# Redesigning an antibody Fv against a MarR family regulator

The target is a MarR family transcriptional regulator from Gammaproteobacteria.

Target sequence: MTTPQTPTLDNQLCFALYSASNAVIRLYRPLLEPFDLTYPQFLVMLALWQADNVPLKALSQRTRLDPGTITPIVKRLEAKGLLTRQSDADDERVKRVALTDAGRAIQAPLFEAHRCLYESMNPDKAALESLRQQCLGLLDQINRRLEP

Starting heavy (HC) and light (LC) chains, each numbered sequentially: VH: DVQLQESGPSLVKPSQTLSLTCSVTGDTKGIYAWSWIRKFPGNRLEYMGYVMRRGRTNYNPSLKSRISITRDTSKNQYYLDLNSVTTEDTATYYCANLAFGYWGQGTLVTVSA VL: DIVLTQSPATLSVTPGNSVSLSCRASQSVNNQLHWYQQKSHESPRLLIKYASESVSGIPSRFSGSGSGTDFTLSINSVETEDFGMYFCQQLYRVPYTFGGGTKLEIK

The two are predicted to dock like this:
């Protein structure tokens, strides 16, 4: 029976993922700053641009942000005038999240800025897609292990 | 609500710079950018560009070498400069918010010797 | 640039009749299309947002339909105050281009 390799900073997958994620977030900062958005706020906006007027719970699931994390983000976006929170017509305990006209209007400028960043990097598209699939596969494996 | 008002000269000579101001009053919460649009004789509308509250711009490629849009957020004013104008730049100039729900009344600028 | 083609260029109508105005995009703009009315010496007035959504203060006789590349503005029972220019605008991708307009005039 072999002893597991001693953990070092350089041999940890968790540190590699953490570092890569932080680097991506730093890369997005100049893209998002003109829109007065943080990266988590951008993820919420991206989800709403795909499917607007949804229950907060559905938005939490789409963004993978738990309720304690997403609620302050949504409140901040509402204060910025980009979305509203409304009670559901059928169940007042359910809060729905919907874009304002301002929230809808910033999508195209942001997508143009995003496209310009992507093109300036001239990335290997196949390698990025493969990496994205590997990350999703890992996430699925971990989530299955965390279920009772 | 938000109100927008264009101001500037109504007559500009060819080769000069056309300079206009958009003055904004009211509650600007949730307004992230201001656009310039012009309407030519013959009723053709052209999007010219926008400036974001934080300064980033986007210009219609047809105008890119001649256009500059800037802002002074302390005065709630947004500026259009169009260089090297010709008679083809004669139009009514409008400012609007990024969502295009608020428009100024427009100002006619004639380019003539 | 996304080109918007409006037809017809001019539409003559007797008040009380209904009309439809067409806007065709050179590529899909999803539902990101606005309709405007512009009367002489006035600013554009937003009539319909996002292809089909109503705008507060606009008479219910105005309605919009379509998605992707083909869009229609309908005016039921045209009134004399409705004569003027009508424009579509796409908000899908900068630059935010406009159609060439349809002039609605009395027959």
């Amino acid at each position: 029976m072999t002893t597991p390799q001693t953990p070092t900073l350089d041999n940890q997958l968790c540190f590699a993922l953490y570092s890569a994620s932080n680097a991506v977030i730093r890369l997005y900062r100049p893209l998002l700053e003109p829109f007065d958005l943080t990266y988590p706020q951008f993820l919420v906006m991206l989800a709403l641009w795909q499917a607007d007027n949804v229950p907060l719970k559905a938005l939490s699931q789409r963004t993978r942000l738990d309720p304690g994390t997403i609620t302050p983000i949504v409140k901040r976006l509402e204060a910025k005038g980009l979305l509203t929170r409304q009670s559901d017509a059928d169940d007042e305990r359910v809060k729905r999240v919907a874009l304002t006209d301002a929230g809808r209007a910033i999508q195209a400028p942001l997508f143009e800025a995003h496209r310009c960043l992507y093109e300036s990097m001239n990335p290997d598209k196949a390698a990025l897609e493969s990496l994205r699939q590997q990350c999703l596969g890992l996430l699925d494996q971990i989530n299955r292990r965390l279920e009772p | 609500d938000v109100q927008l008002q264009e101001s500037g000269p109504s007559l500009v000579k060819p080769s000069q710079t056309l300079s206009l101001t958009c003055s904004v009053t009211g509650d600007t919460k949730g307004i992230y950018a201001w656009s310039w649009i012009r309407k030519f004789p013959g009723n053709r509308l052209e999007y010219m560009g926008y400036v974001m509250r934080r300064g980033r711009t986007n210009y219609n490629p047809s105008l890119k070498s001649r256009i500059s849009i800037t802002r002074d957020t302390s005065k709630n004013q947004y500026y259009l400069d169009l260089n090297s104008v010709t008679t083809e730049d004669t139009a009514t100039y409008y400012c609007a918010n990024l969502a295009f729900g608020y428009w100024g009344q427009g100002t006619l600028v004639t380019v003539s010797a | 640039d996304i080109v918007l083609t409006q037809s017809p260029a001019t539409l003559s109508v007797t008040p009380g009749n209904s009309v439809s105005l067409s806007c065709r995009a050179s590529q899909s703009v999803n539902n990101q299309l606005h309709w405007y009315q512009q009367k002489s010496h006035e600013s554009p007035r937003l009539l319909i947002k996002y292809a089909s959504e109503s705008v507060s203060g606009i008479p219910s006789r105005f309605s919009g339909s379509g998605s992707g590349t083909d869009f229609t503005l309908s005016i039921n029972s045209v009134e004399t105050e409705d004569f003027g220019m009508y424009f579509c605008q796409q908000l899908y991708r900068v630059p935010y281009t406009f159609g060439g307009g349809t002039k609605l005039e009395i027959k």

Every structure and binding outcome here is computed, not measured.

## HC Y to I at position 32, R to Y at position 56

Problem: What happens when CDR-H1 loses a ring and CDR-H2 gains one?

Solution: The variant ranks better and becomes the parent. HC I32 keeps the nonpolar contacts with target F35 and I106 but gives up L82 and a hydrogen bond to the K80 backbone, which HC G30 now makes instead. HC Y56 rests on target P34, as arginine did. Either change could be responsible.

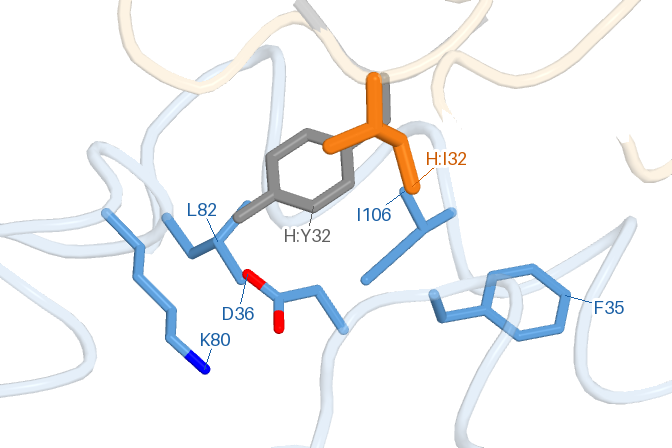
HC Y to I at position 32, old side chain gray and new orange, with target F35, D36, K80, L82 and I106 in blue. Here and below, any dashes link polar atoms that lie close in one sampled model; the text goes by what most predictions agree on, which may be fewer bonds.

## HC L to I at position 98; LC Y to D at position 50, Y to N at position 92

Problem: How do a leucine isomer and two smaller polar residues fare?

Solution: Predicted affinity decreases sharply. HC L98 covers target A105, I106 and P109, whereas isoleucine reaches only A105. LC D50 trades packing against target R104 for a salt bridge, and LC N92, like tyrosine, just grazes target A108. The new charge pair may not repay the lost packing.

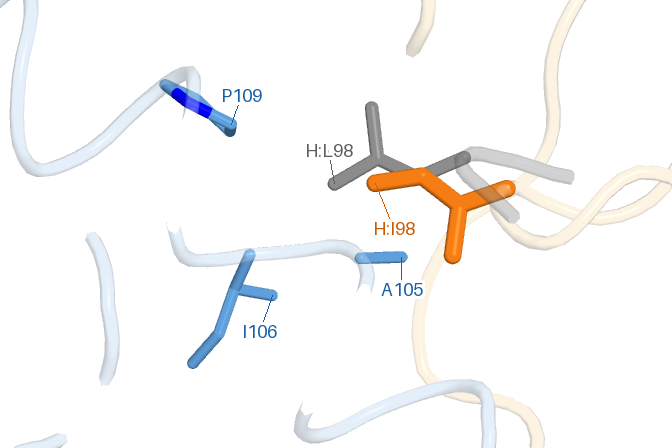
HC L to I at position 98, with target A105, I106 and P109.

## HC Y to H at position 50, L to M at position 98

Problem: Do a smaller ring and a more flexible chain suit the HC?

Solution: The variant ranks far worse. HC H50 loses tyrosine's contact with target P109, while HC M98 keeps P109 but loses A105 and I106. Thinner coverage of this nonpolar helix face is a plausible cause.

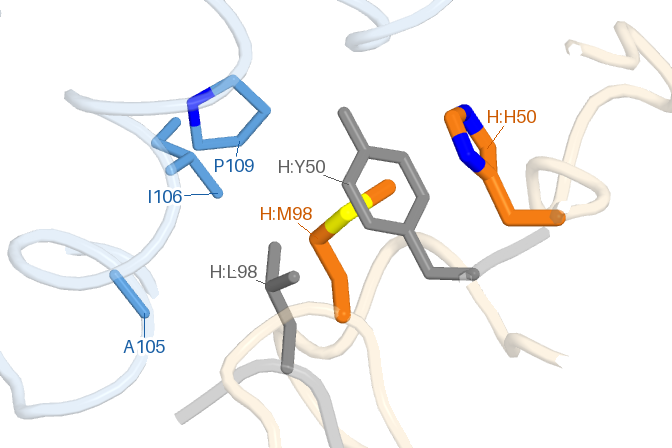
HC L to M at position 98 and Y to H at position 50, with target A105, I106 and P109.

## HC I to K at position 32; LC Q to H at position 32

Problem: What do lysine in CDR-H1 and histidine in CDR-L1 bring?

Solution: Predicted binding is improved, and both changes carry forward. HC K32 only brushes target D36, L82 and I106, where isoleucine sat against F35 and I106. LC H32 adds a faint contact with target Q107. HC R54 gains a salt bridge to target E33, but the new side chains themselves explain little.

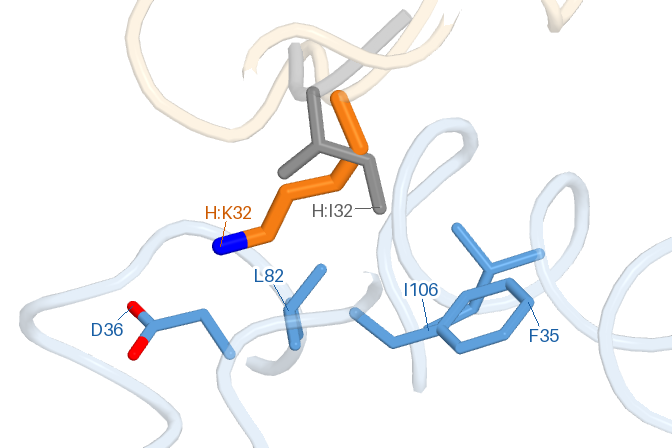
HC I to K at position 32, with target F35, D36, L82 and I106.

## LC Y to F at position 50, Y to L at position 92

Problem: Do these LC tyrosines matter?

Solution: The variant comes out far behind in the prediction. LC F50 still lies against target R104, and LC L92 still skims target A108. Both changes remove a hydroxyl, but the contacts do not explain the drop.

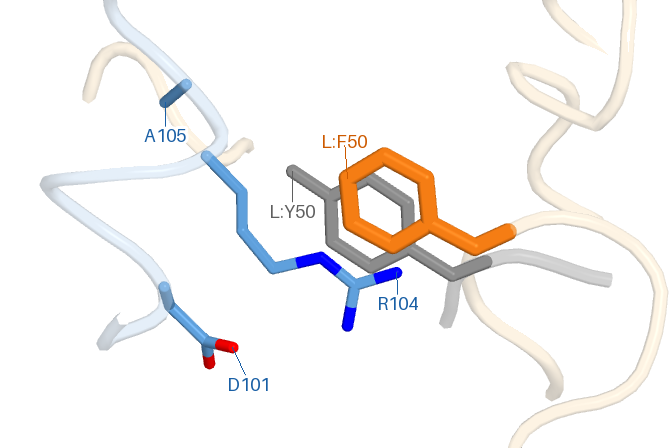
LC Y to F at position 50, with target D101, R104 and A105.

## HC G to N at position 30, A to G at position 33, R to V at position 53

Problem: How does the design respond to these CDR-H1 and CDR-H2 changes?

Solution: Predicted affinity increases, making this the parent. HC N30 settles against target G81, and the hydrogen bond to the target K80 backbone passes from HC G30 to K32. HC Y56 gains target F35, while HC R54 loses target E33. Neither HC 33 nor 53 makes steady contact before or after, so any effect of theirs is probably indirect.

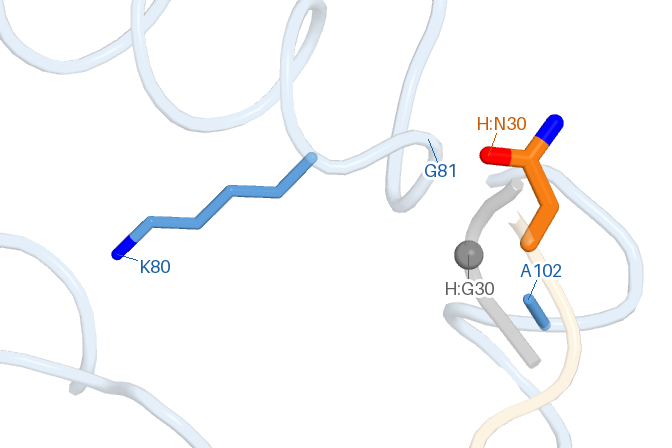
HC G to N at position 30, with target K80, G81 and A102.

## HC M to I at position 52, R to K at position 54

Problem: What do conservative swaps do in CDR-H2?

Solution: They are predicted to be neutral, so the parent stays. HC I52 keeps target F35 and adds P109. HC K54 preserves arginine's packing with target P34 and salt bridge to D36. Retaining one hydrophobic and one positive side chain appears sufficient.

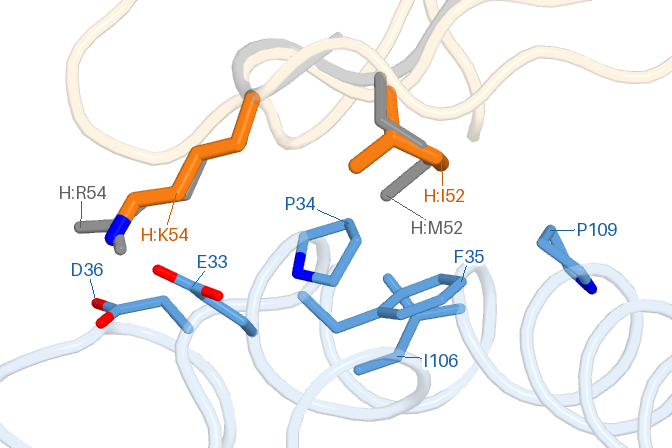
HC R to K at position 54 and M to I at position 52, with target E33, P34, F35, D36, I106 and P109.

## HC L to Y at position 98; LC Y to S at position 96

Problem: What if CDR-H3 gains a ring and CDR-L3 loses one?

Solution: The variant ranks far worse, and its placement on the target is too uncertain to assign contacts. In the parent, HC L98 and LC Y96 cover the target helix from A105 to P109. Tyrosine may crowd it, or serine may leave a gap at target A108.

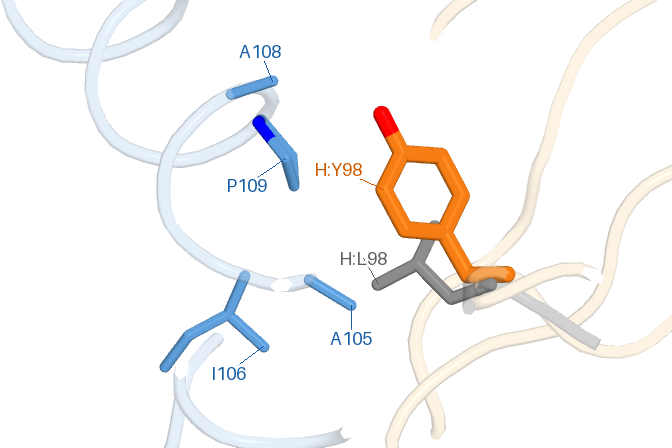
HC L to Y at position 98, with target A105, I106, A108 and P109.

## HC K to Q at position 32, Y to D at position 56; LC Y to D at position 92

Problem: How does a more negative binder fare?

Solution: Predicted binding is reduced. HC Q32 retains target L82 and I106 but loses the K80 backbone hydrogen bond. HC D56 keeps only target P34, dropping F35 and A113, a nonpolar patch that probably suits a ring better. LC D92 remains marginal at target A108.

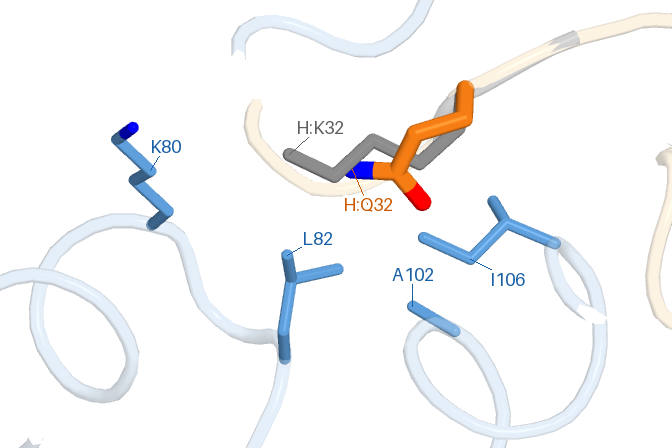
HC K to Q at position 32, with target K80, L82, A102 and I106.

## HC Y to R at position 50, L to I at position 98, A to M at position 99

Problem: What follows from altering CDR-H2 and CDR-H3 together?

Solution: The combination is predicted to be strongly deleterious, and no reliable pose emerges. Arginine could bring charge against nonpolar target P109, and methionine could crowd target D101, where HC A99 sits. The share of HC I98 is unknown.

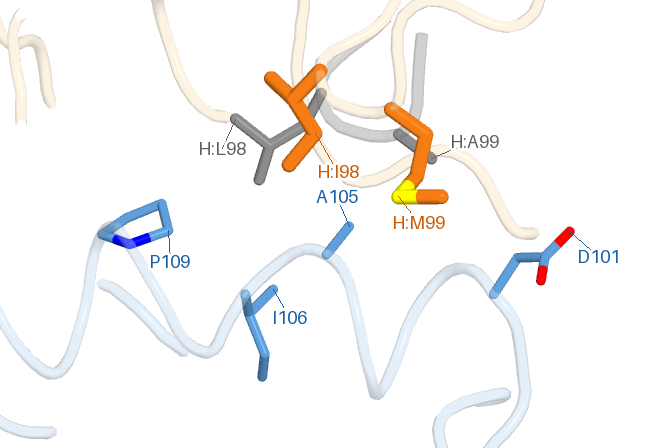
HC L to I at position 98 and A to M at position 99, with target D101, A105, I106 and P109.

## HC L to I at position 98; LC R to F at position 93

Problem: How does this isoleucine fare alongside a CDR-L3 phenylalanine?

Solution: Predicted binding is essentially unchanged, and the parent stays. HC I98 loses target I106 and only grazes A105 and P109. LC F93 makes no steady contact but removes a positive charge near target R115. Less repulsion may offset looser packing, or both effects may be small.

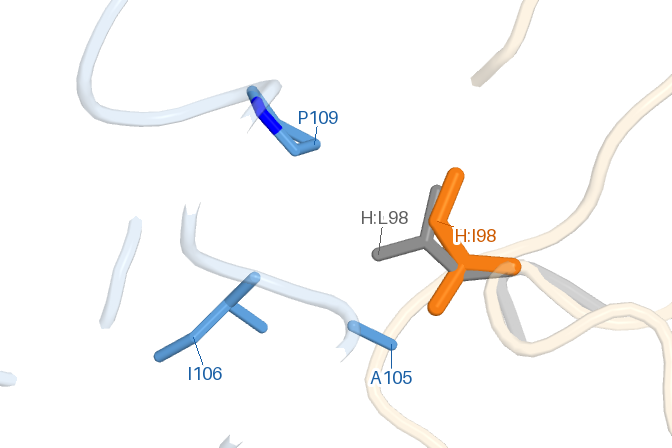
HC L to I at position 98, with target A105, I106 and P109.

## HC Y to I at position 50, Y to F at position 56; LC V to E at position 94

Problem: What do two hydrophobic replacements and a glutamate do?

Solution: The variant ranks about level and is not adopted. HC I50 still meets target P109, and HC F56 adds P109 to target P34, F35 and A113, though HC L98 loses that proline. LC E94 keeps target E112 despite their like charges and adds A108. Neither tyrosine's hydroxyl seems essential in this combination.

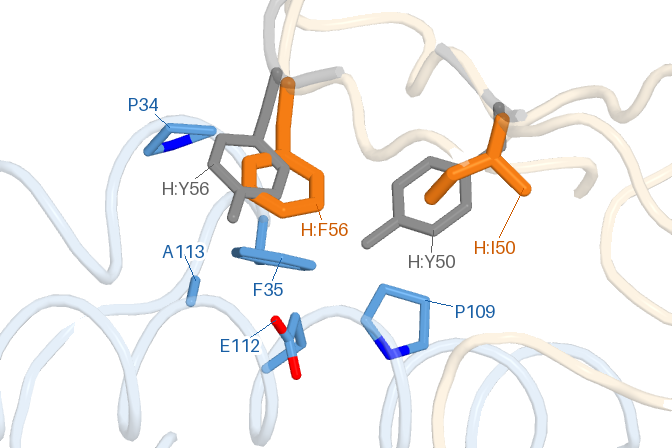
HC Y to F at position 56 and Y to I at position 50, with target P34, F35, P109, E112 and A113.

## HC Y to F at position 50; LC V to A at position 94

Problem: What happens when two side chains are trimmed?

Solution: Predicted affinity decreases greatly. HC F50 retains target P109, and LC A94 stays against target E112, even adding a backbone hydrogen bond. LC K49 loses packing with target D101, but the contacts hardly account for so large a fall.

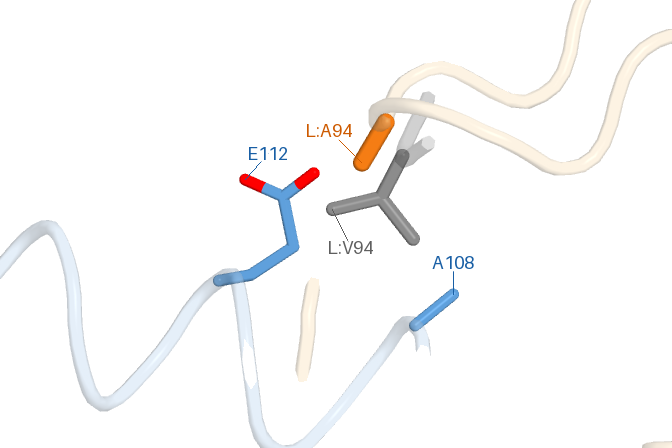
LC V to A at position 94, with target A108 and E112.

## HC Y to W at position 50; LC H to S at position 32, V to Y at position 94

Problem: How do two bulkier residues and a serine compare with the parent?

Solution: They come out well behind in the prediction, by a large margin. HC W50 and LC Y94 keep target P109 and E112 respectively, while LC S32 loses histidine's light touch on target Q107. The big rings add no partners and may fit poorly, though the cause is unclear.

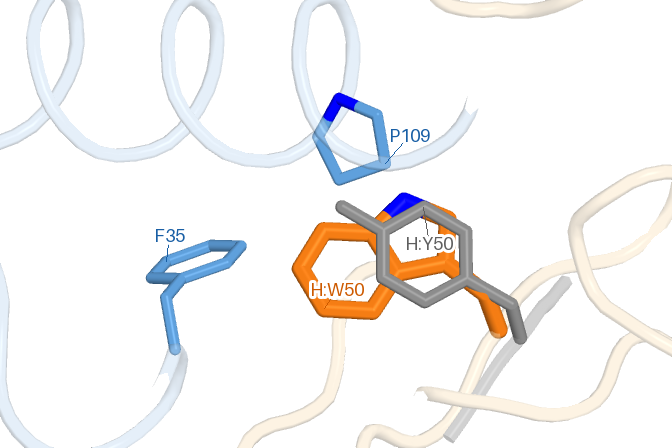
HC Y to W at position 50, with target F35 and P109.

## HC N to G at position 30, G to E at position 33

Problem: Does it matter where CDR-H1 has glycine?

Solution: The variant ranks far worse. HC G30 leaves target G81 and skims A102, while HC E33 brings a charge close to target P109. HC K32, Y56 and L98 lose target L82, F35 and A105 respectively. New contacts from HC A99 and F100 suggest a shifted fit that fails to compensate.

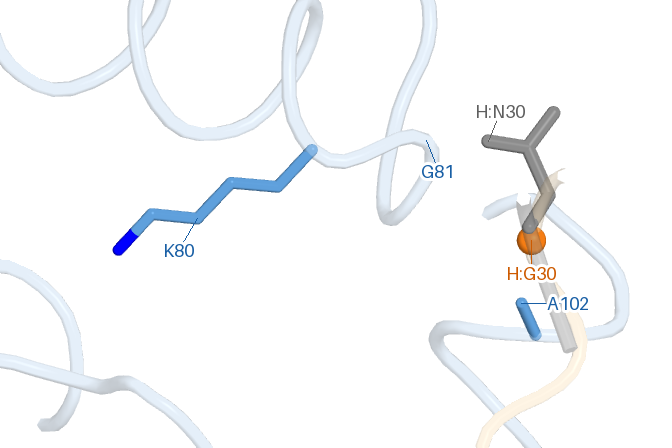
HC N to G at position 30, with target K80, G81 and A102.

## HC K to Q at position 32; LC L to S at position 91

Problem: What do uncharged polar residues do here?

Solution: Predicted binding is reduced. HC Q32 again keeps target L82 and I106 without the K80 backbone hydrogen bond, while LC S91, like leucine, scarcely reaches target A108. Both glutamine variants fall behind, suggesting that bond helps, though neither isolates it.

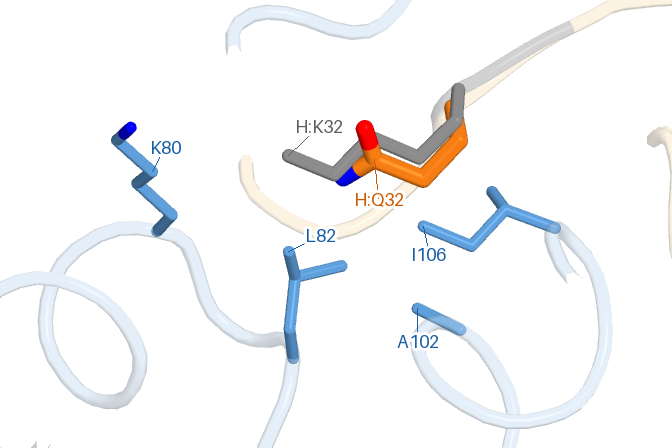
HC K to Q at position 32, with target K80, L82, A102 and I106.

## What this target wants

The best design combines HC N30, K32, G33, V53 and Y56 with LC H32. It ranks far better than the start, with a confidently predicted interface.

Final sequence: VH: DVQLQESGPSLVKPSQTLSLTCSVTGDTKNIKGWSWIRKFPGNRLEYMGYVMVRGYTNYNPSLKSRISITRDTSKNQYYLDLNSVTTEDTATYYCANLAFGYWGQGTLVTVSA VL: DIVLTQSPATLSVTPGNSVSLSCRASQSVNNHLHWYQQKSHESPRLLIKYASESVSGIPSRFSGSGSGTDFTLSINSVETEDFGMYFCQQLYRVPYTFGGGTKLEIK

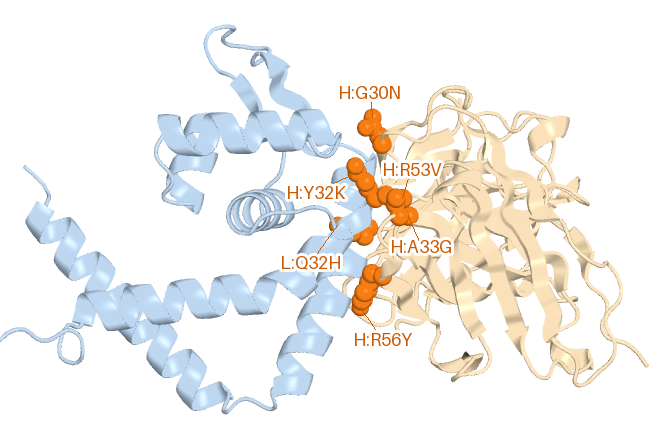
The final complex, target pale blue and binder pale orange, with side chains that differ from the start as orange spheres.

The predictions favor nonpolar coverage of target A105, I106, A108 and P109, supplied by HC L98, HC Y50 and LC Y96. Isoleucine is tolerated at HC 50 or 98 only in particular combinations. Target P34 and F35 suit a ring at HC 56 and a hydrophobic side chain at HC 52.

Around this core, the predictions favor a positive HC 54 for target D36, HC K32 for the target K80 backbone and HC N30 against target G81. LC K49 and E53, never varied, pair with target D101 and R104.

Keep tyrosine at LC 50 and 92, valine at LC 94 and small residues at HC 33 and 99. Avoid aspartate at HC 56, glutamine at HC 32 and a ring at HC 98. Because changes always came in groups, these predicted preferences remain inferences.